Q: The target is a PaREP1 family protein from Staphylothermus: MPKIIKNIDKIIHHLRLALGKMEVARNAYKKHKQTRGLDMLTIVSALHGIPINHAILAEIYISSSNKEIDKSIKLLSKLEKNLLKNNQALHARYRKDLLELMNLMQLARNTSSIEEKYEIISRTISELSEFRNALEKYNI

The starting nanobody, numbered sequentially along its chain, is: QVQLQESGGGLVQPGGSLRLSCAASGTLDGRLLMGWYRQAPGKERELVASILSERSPKYAESVEGRFTISRDNVKNTLYLQMNSLKPEDTAMYYCRDYVSGSWGQGTQVTVSS

Backbone model:
């Protein structure tokens, strides 16, 4: 498999991890609202001096999702640098697409709404998959 | 800071069409992701459609095939063409700029016989 395609697949992998963590965060937040914080996790944790409830659990998974997005940003930056070094014509052809992908990842990183963050990550995966398909035509 | 102003809402019969507009006080050039949300009485605000740049639209399942989102960076305007309207499309419709975090004040769409 071409090295650039392998790197794109690694970026997609981390974004899918980020997406899954946002799904867990969404579900934890829903449970917190439904029980108004009076669920068994909250009660048992408080009785044992452990400060975790479903709202805190949601924040933990949001933070973990951000770490996966950060990995994706680093990998995309490395991919762009390698492409510029090894194939300037192809870099120039896709410079705008690479910038849009980076801007989407940064937007996802800086978005606090669980639903919007989920949507932006999902769109980034979709756009990155289209970019992957376009690059397969060049057999690089 | 971006100010957003929606227009084009109104009363329409089922099966009718409306075109919503969202005028931005600043340039839309460089505004990566914009969308339309709606909120019916007693319900949470929901995403209807979003568009990446001037391409790559995405739609909620309930409106796919009936609604079309587009934008004009020269006029700094986001559009929502709504066809085959149903009573369940009745809601206040809001424009969203994800980059600035701005919301418009909304425009009412009412679909009733």
């Amino acid at each position: 498999m071409p090295k650039i395609i392998k790197n794109i697949d690694k970026i997609i992998h981390h974004l899918r991890l980020a997406l899954g963590k946002m799904e867990v965060a969404r579900n934890a937040y829903k449970k917190h609202k439904q029980t108004r914080g009076l669920d068994m996790l909250t009660i048992v944790s408080a009785l044992h001096g452990i400060p975790i409830n479903h709202a805190i659990l949601a924040e933990i998974y949001i933070s973990s999702s951000n770490k996966e997005i950060d990995k994706s940003i680093k990998l995309l930056s490395k991919l762009e640098k390698n492409l510029l070094k090894n194939n300037q014509a192809l870099h120039a052809r896709y410079r705008k697409d690479l910038l849009e992908l980076m801007n989407l990842m940064q937007l996802a990183r800086n978005t606090s709404s669980i639903e919007e963050k989920y949507e932006i990550i999902s769109r980034t995966i979709s756009e990155l998959s289209e970019f992957r398909n376009a690059l397969e035509k060049y057999n690089i | 800071q971006v100010q957003l102003q929606e227009s084009g809402g109104g009363l329409v019969q089922p099966g009718g069409s409306l075109r919503l507009s969202c005028a931005a006080s600043g340039t839309l050039d460089g505004r990566l992701l914009m969308g339309w949300y709606r909120q019916a009485p007693g319900k949470e605000r929901e995403l209807v459609a979003s568009i990446l740049s001037e391409r790559s639209p995405k739609y909620a399942e309930s409106v796919e095939g009936r609604f079309t989102i587009s934008r004009d960076n020269v006029k700094n305007t986001l559009y929502l063409q709504m066809n085959s309207l149903k009573p369940e499309d009745t809601a206040m419709y809001y424009c969203r700029d994800y980059v600035s975090g701005s919301w418009g004040q909304g425009t009412q769409v009412t679909v009733s016989s």

A: Every structure and binding outcome here rests on computed models of the interface, not on measurement.

Q: Binder S53 in CDR2 hydrogen-bonds to target E100, while binder Y98 in CDR3 rests against target E116 and hydrogen-bonds to E119. Is S53R with Y98Q predicted to gain binding?

A: No, it loses a great deal of predicted binding, and the model cannot place the binder reliably. Crowding by arginine or loss of the tyrosine ring could be responsible. The starting sequence remains the working design.

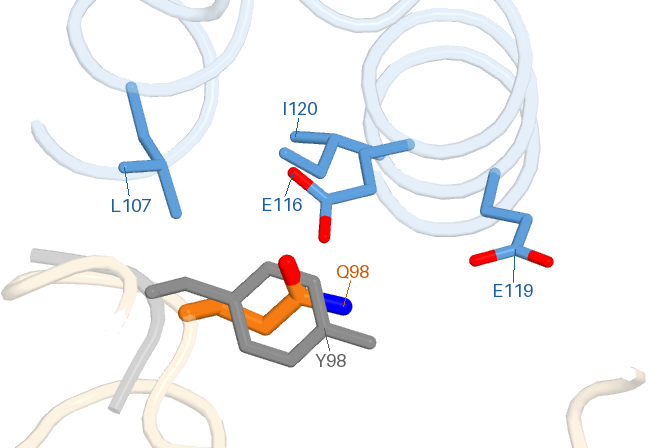
Y98Q near target L107, E116, E119 and I120, with the old side chain gray, the new one orange and target residues blue. The close-ups each come from a single predicted structure, whose polar contacts are dashed; the description keeps to bonds found in a majority of the models.

Q: Binder L52 in CDR2 lies against target L104, R123 and E127. Is L52T, together with Y98H, a predicted improvement?

A: No, a large step backward, again with no dependable binding arrangement. Both replacements are smaller and more polar, so either may give up useful packing.

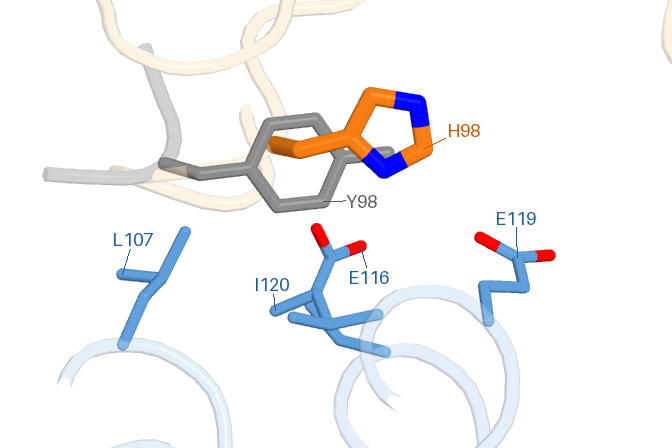
Y98H near target L107, E116, E119 and I120.

Q: Binder S56 in CDR2 hydrogen-bonds to target E127 and, through the backbone, to R123. After S56R, how well is the binder expected to bind?

A: Probably about as well as before, so the mutation is not kept. Arginine retains the backbone bond and forms a salt bridge with target E127. However, binder R55 now sits near the like charge of target K96, which may offset the benefit.

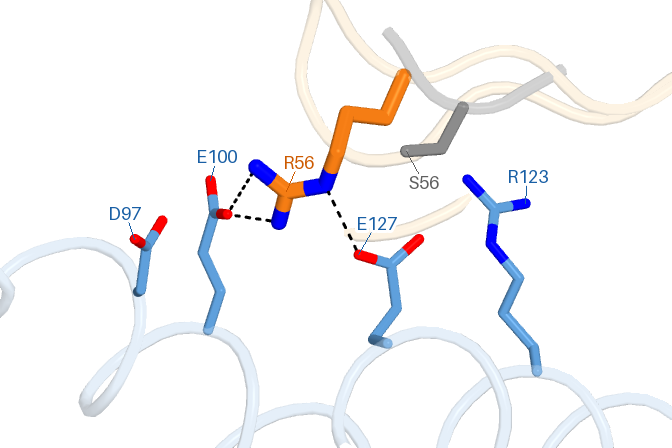
S56R near target D97, E100, R123 and E127.

Q: Binder L33 in CDR1 contacts target L107, I120 and R123. Does L33V, combined with S56D, reduce predicted binding?

A: Yes, sharply, and no trustworthy complex emerges. Valine has less reach, and aspartate would put a negative charge beside target E127. Either could explain the drop.

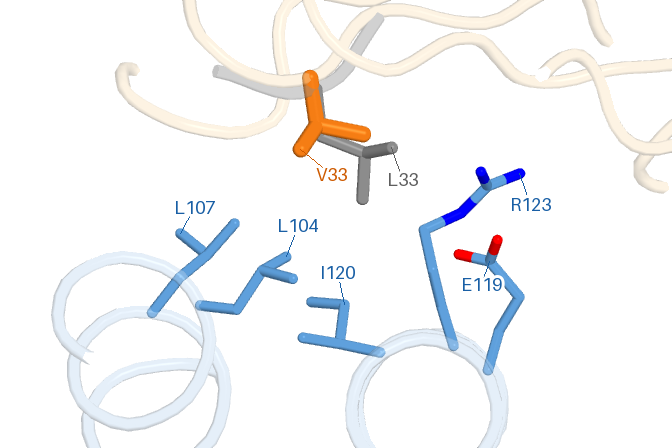
L33V near target L104, L107, E119, I120 and R123, with the two binders superimposed.

Q: Binder G101 in CDR3 has no consistent contact with the target. Tell me whether G101K leaves predicted binding better or worse.

A: Better, and this becomes the working design. Lysine reaches the backbone of target N110 with a hydrogen bond, although binder Y37 loses its bond to target E116. The added reach may help, as may a positive charge near this acidic surface.

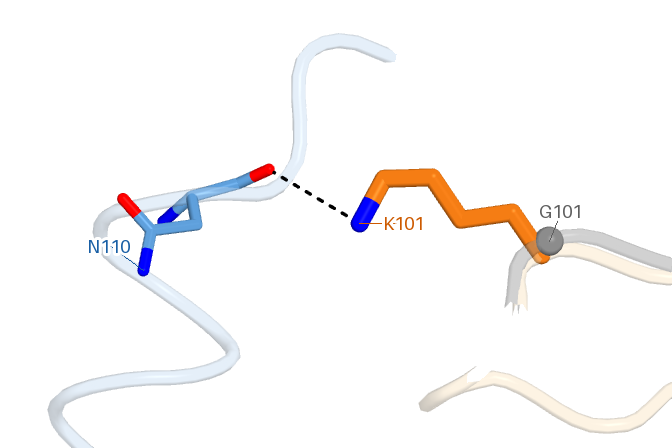
G101K near target N110.

Q: Binder L32 in CDR1 sits against target E100, N103 and L104. Binder Y98 now touches target E116, E119 and I120, with a hydrogen bond to E119. Should L32W with Y98S count as a predicted gain?

A: No, it loses binding in the model. Tryptophan contacts target N103, L104 and L107, while serine makes only a hydrogen bond to E116. The missing tyrosine ring is a plausible cause, but the bulky tryptophan may contribute.

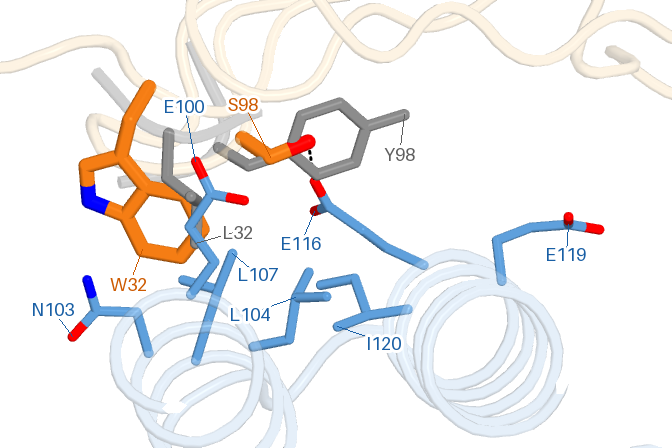
L32W and Y98S near target E100, N103, L104, L107, E116, E119 and I120.

Q: Binder R96 in CDR3 forms a salt bridge with target E116. Is R96F predicted to improve on the working design?

A: No, it is a major step backward. The binder docks differently, with phenylalanine against target M40. Since this mutation comes alone, it suggests that the charge pair helps hold the binder in place.

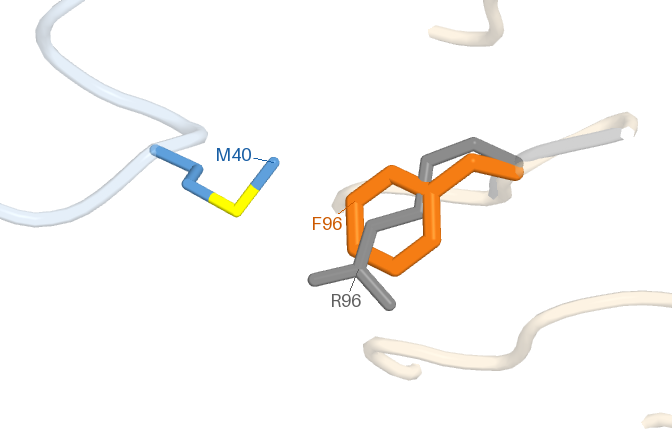
R96F near target M40, with the two binders superimposed.

Q: Binder L28 in CDR1 has no regular target contact, and binder K101 bonds to the backbone of target N110. After L28I and K101E, how well should it bind?

A: Probably far less well. I28 still makes no lasting contact, while E101 pairs with target K31. The binder shifts, losing L32's contacts with target N103 and L104 and S53's bond to target E100. The charge reversal is the likelier cause, though it is not isolated.

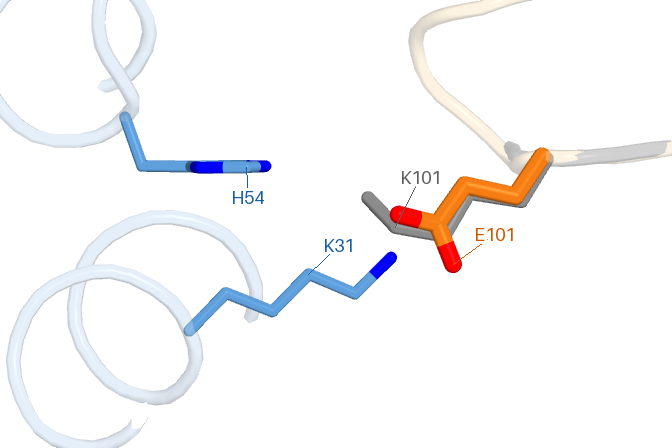
K101E near target K31 and H54, with the two binders superimposed.

Q: In CDR2, binder L52 now contacts target L104 and E127, and binder K58 leans on target R123. Does L52F with K58G reduce predicted binding?

A: Yes, it reduces it. Phenylalanine touches target E100, L104 and R123, glycine only grazes R123, and binder Y98 loses its bond to target E119. The ring may fit poorly, or lysine's long side chain may be missed.

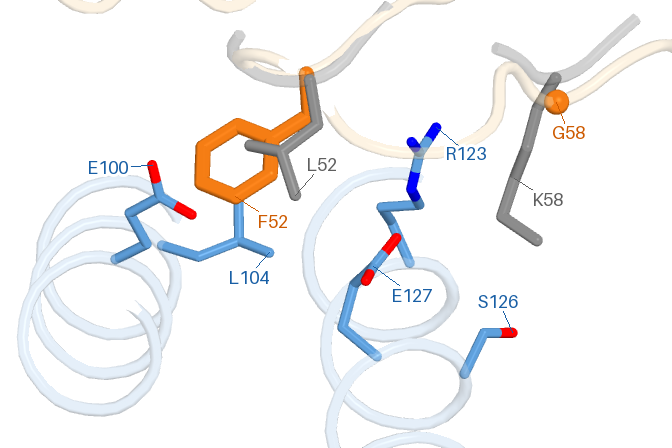
L52F and K58G near target E100, L104, R123, S126 and E127.

Q: Binder L52 has those same contacts, and binder S53 bonds to target E100. Tell me whether L52V with S53N is predicted to bind better or worse.

A: Worse. Asparagine keeps the bond to target E100, but valine touches R123 and E127 without reaching L104. Binder Y98 again loses its bond to target E119. Leucine's length and shape may suit this spot, although S53N could share the cost.

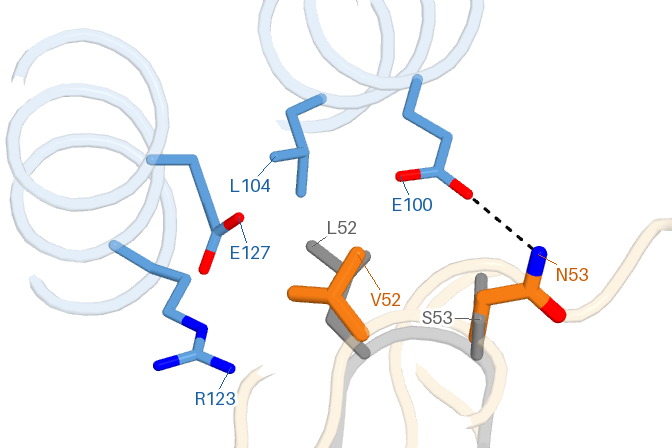
L52V and S53N near target E100, L104, R123 and E127.

Q: Binder R55 in CDR2 forms salt bridges with target D97 and E100, and binder Y98 covers target E116, E119 and I120. Is R55Q with Y98I a predicted gain?

A: No, predicted binding falls steeply, and the binder's placement becomes uncertain. The design removes both a complementary charge and a flat ring, and their effects cannot be separated.

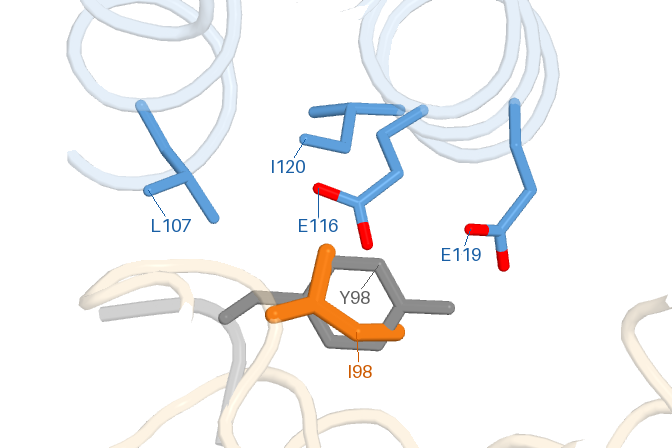
Y98I near target L107, E116, E119 and I120, with the two binders superimposed.

Q: Binder S50 in CDR2 makes side-chain and backbone hydrogen bonds with target R123, and binder R96 pairs with target E116. Is S50R with R96K a predicted improvement?

A: No, a big step backward, without a credible docked structure. Arginine at 50 could crowd and repel target R123. Lysine at 96 keeps the charge but may not reproduce arginine's reach and bonding geometry.

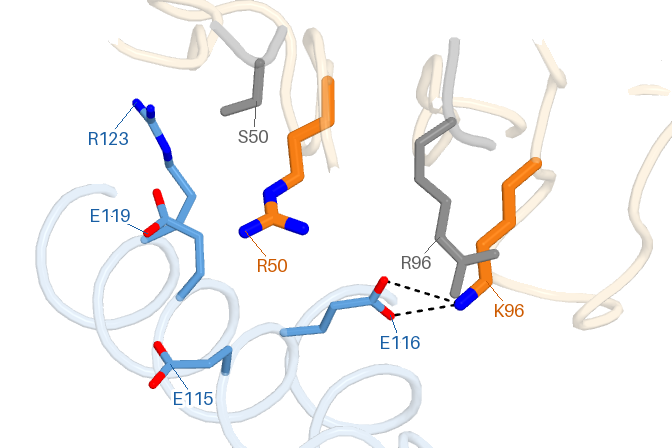
S50R and R96K near target E115, E116, E119 and R123.

Q: In the working design with G101K, binder S56 has just a backbone hydrogen bond to target R123. How well is it expected to bind after S56R?

A: Probably about as well as before, so serine stays. Arginine keeps that bond and adds salt bridges to target E100 and E127. Meanwhile, binder R55 loses target E100 and binder Y98 loses its bond to target E119. The neighboring arginines may simply be trading a partner.

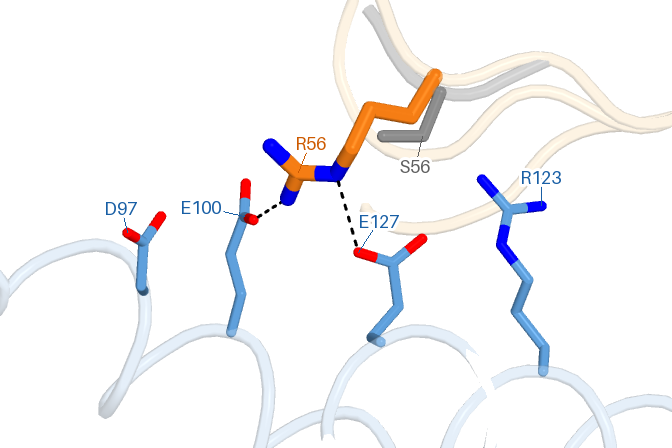
S56R near target D97, E100, R123 and E127.

Q: Binder Y98 lies on target E116, E119 and I120 and hydrogen-bonds to E119. Does Y98F reduce predicted binding?

A: No, predicted binding holds, though the mutation is not adopted. Phenylalanine still contacts target E116 and I120. Binder K58 leaves target R123 for E119 and S122, binder Y37 regains target E116, and binder K101 releases target N110. The ring apparently matters more than its hydroxyl, which fits the setbacks in every design with another replacement here.

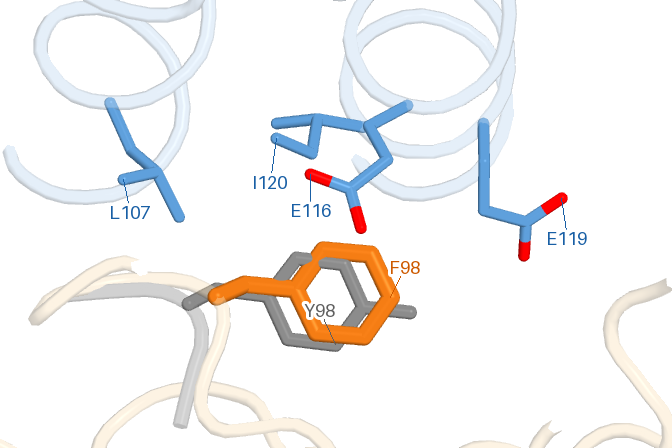
Y98F near target L107, E116, E119 and I120.

Q: In CDR2, binder E54 has no stable target contact and binder P57 only brushes target R123. Tell me whether E54S with P57T leaves predicted binding better or worse.

A: Better, and both enter the working design. S54 makes side-chain and backbone hydrogen bonds with target E100, while T57 still hardly meets R123. Binder K58 gains a bond to target S122, but binder R55, Y98 and K101 lose their bonds to target E100, E119 and N110, respectively. Replacing a negative charge with a hydrogen-bond donor near E100 probably helps, though removing proline may also let the loop settle.

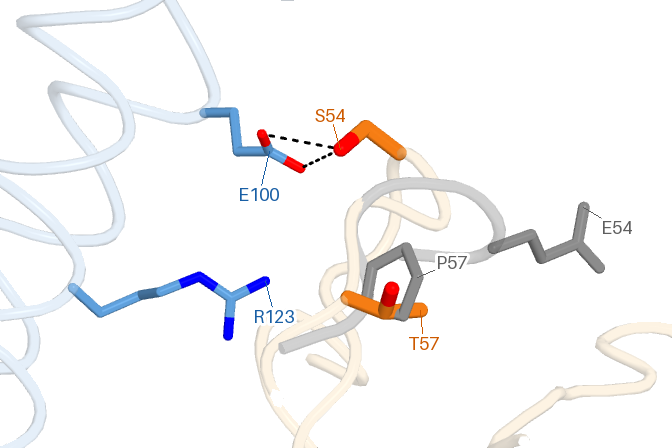
E54S and P57T near target E100 and R123, with the two binders superimposed.

Q: Binder L32 now contacts target N103, L104 and L107, and binder S56 bonds to target R123 and E127. Should L32V with S56R count as a predicted gain?

A: Yes, it gains predicted binding, and both are kept. Valine retains all three partners. Arginine keeps the backbone bond to target R123 and forms salt bridges with D97, E100 and E127. Binder Y37 gains a bond to target E119, S53 a backbone bond to E100, and Y98 a contact with L107, while K58 loses S122. Since S56R alone was neutral twice, the gain may come from valine, from the altered CDR2 loop accommodating arginine, or both.

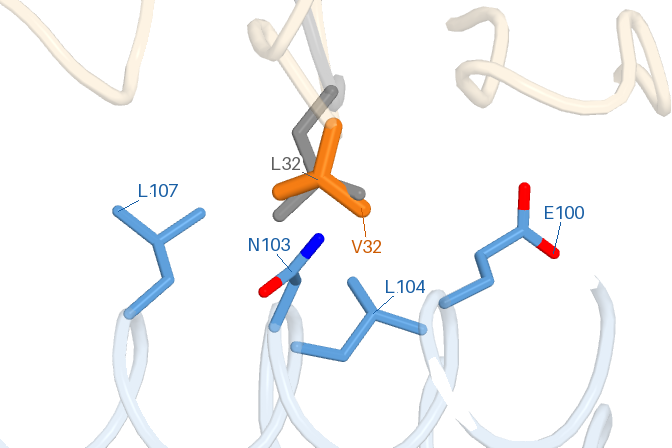
L32V near target E100, N103, L104 and L107.

Q: Which design is best overall?

A: The one carrying L32V, E54S, S56R, P57T and G101K. It has a confidently modelled interface and is predicted to bind far better than the start: QVQLQESGGGLVQPGGSLRLSCAASGTLDGRVLMGWYRQAPGKERELVASILSSRRTKYAESVEGRFTISRDNVKNTLYLQMNSLKPEDTAMYYCRDYVSKSWGQGTQVTVSS

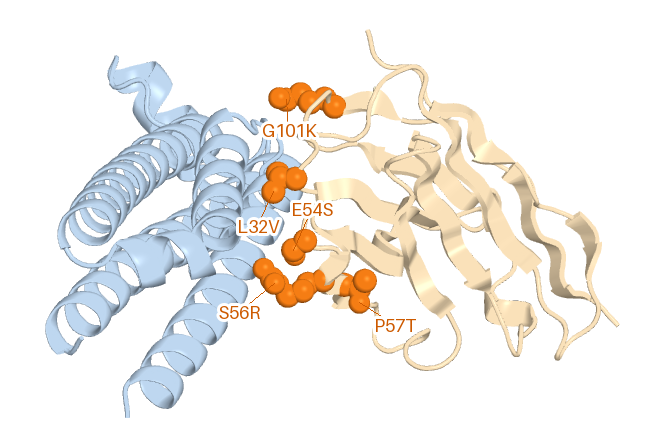
The whole final complex, with the target pale blue, the binder pale orange and side chains that differ from the start as orange spheres.

Q: What does this target want from a binder?

A: The predictions favor moderate hydrophobic side chains on its helices, surrounded by hydrogen-bond donors and positive charges. Binder V32, L33 and L52 cover the patch around target L104 and L107, and tyrosine or phenylalanine at 98 lies against target E116 and I120. Binder framework residues Y37 and L47 meet target E119.

Among polar contacts, they favor binder R96 paired with target E116, a small serine at 50 beside target R123, and serines at 53 and 54 bonding to target E100. Lysine at 101 helps, although its bond to target N110 comes and goes. Arginine at 56 can span target D97, E100 and E127, but shows no predicted benefit alone.

The clearest change to avoid is replacing binder R96 with phenylalanine. On weaker evidence from paired mutations, the predictions also disfavor acidic residues at 56 or 101, bulk at 32, 50 or 53, shortening L33 or K58, neutralizing R55, replacing L52, and giving up the six-membered ring at 98.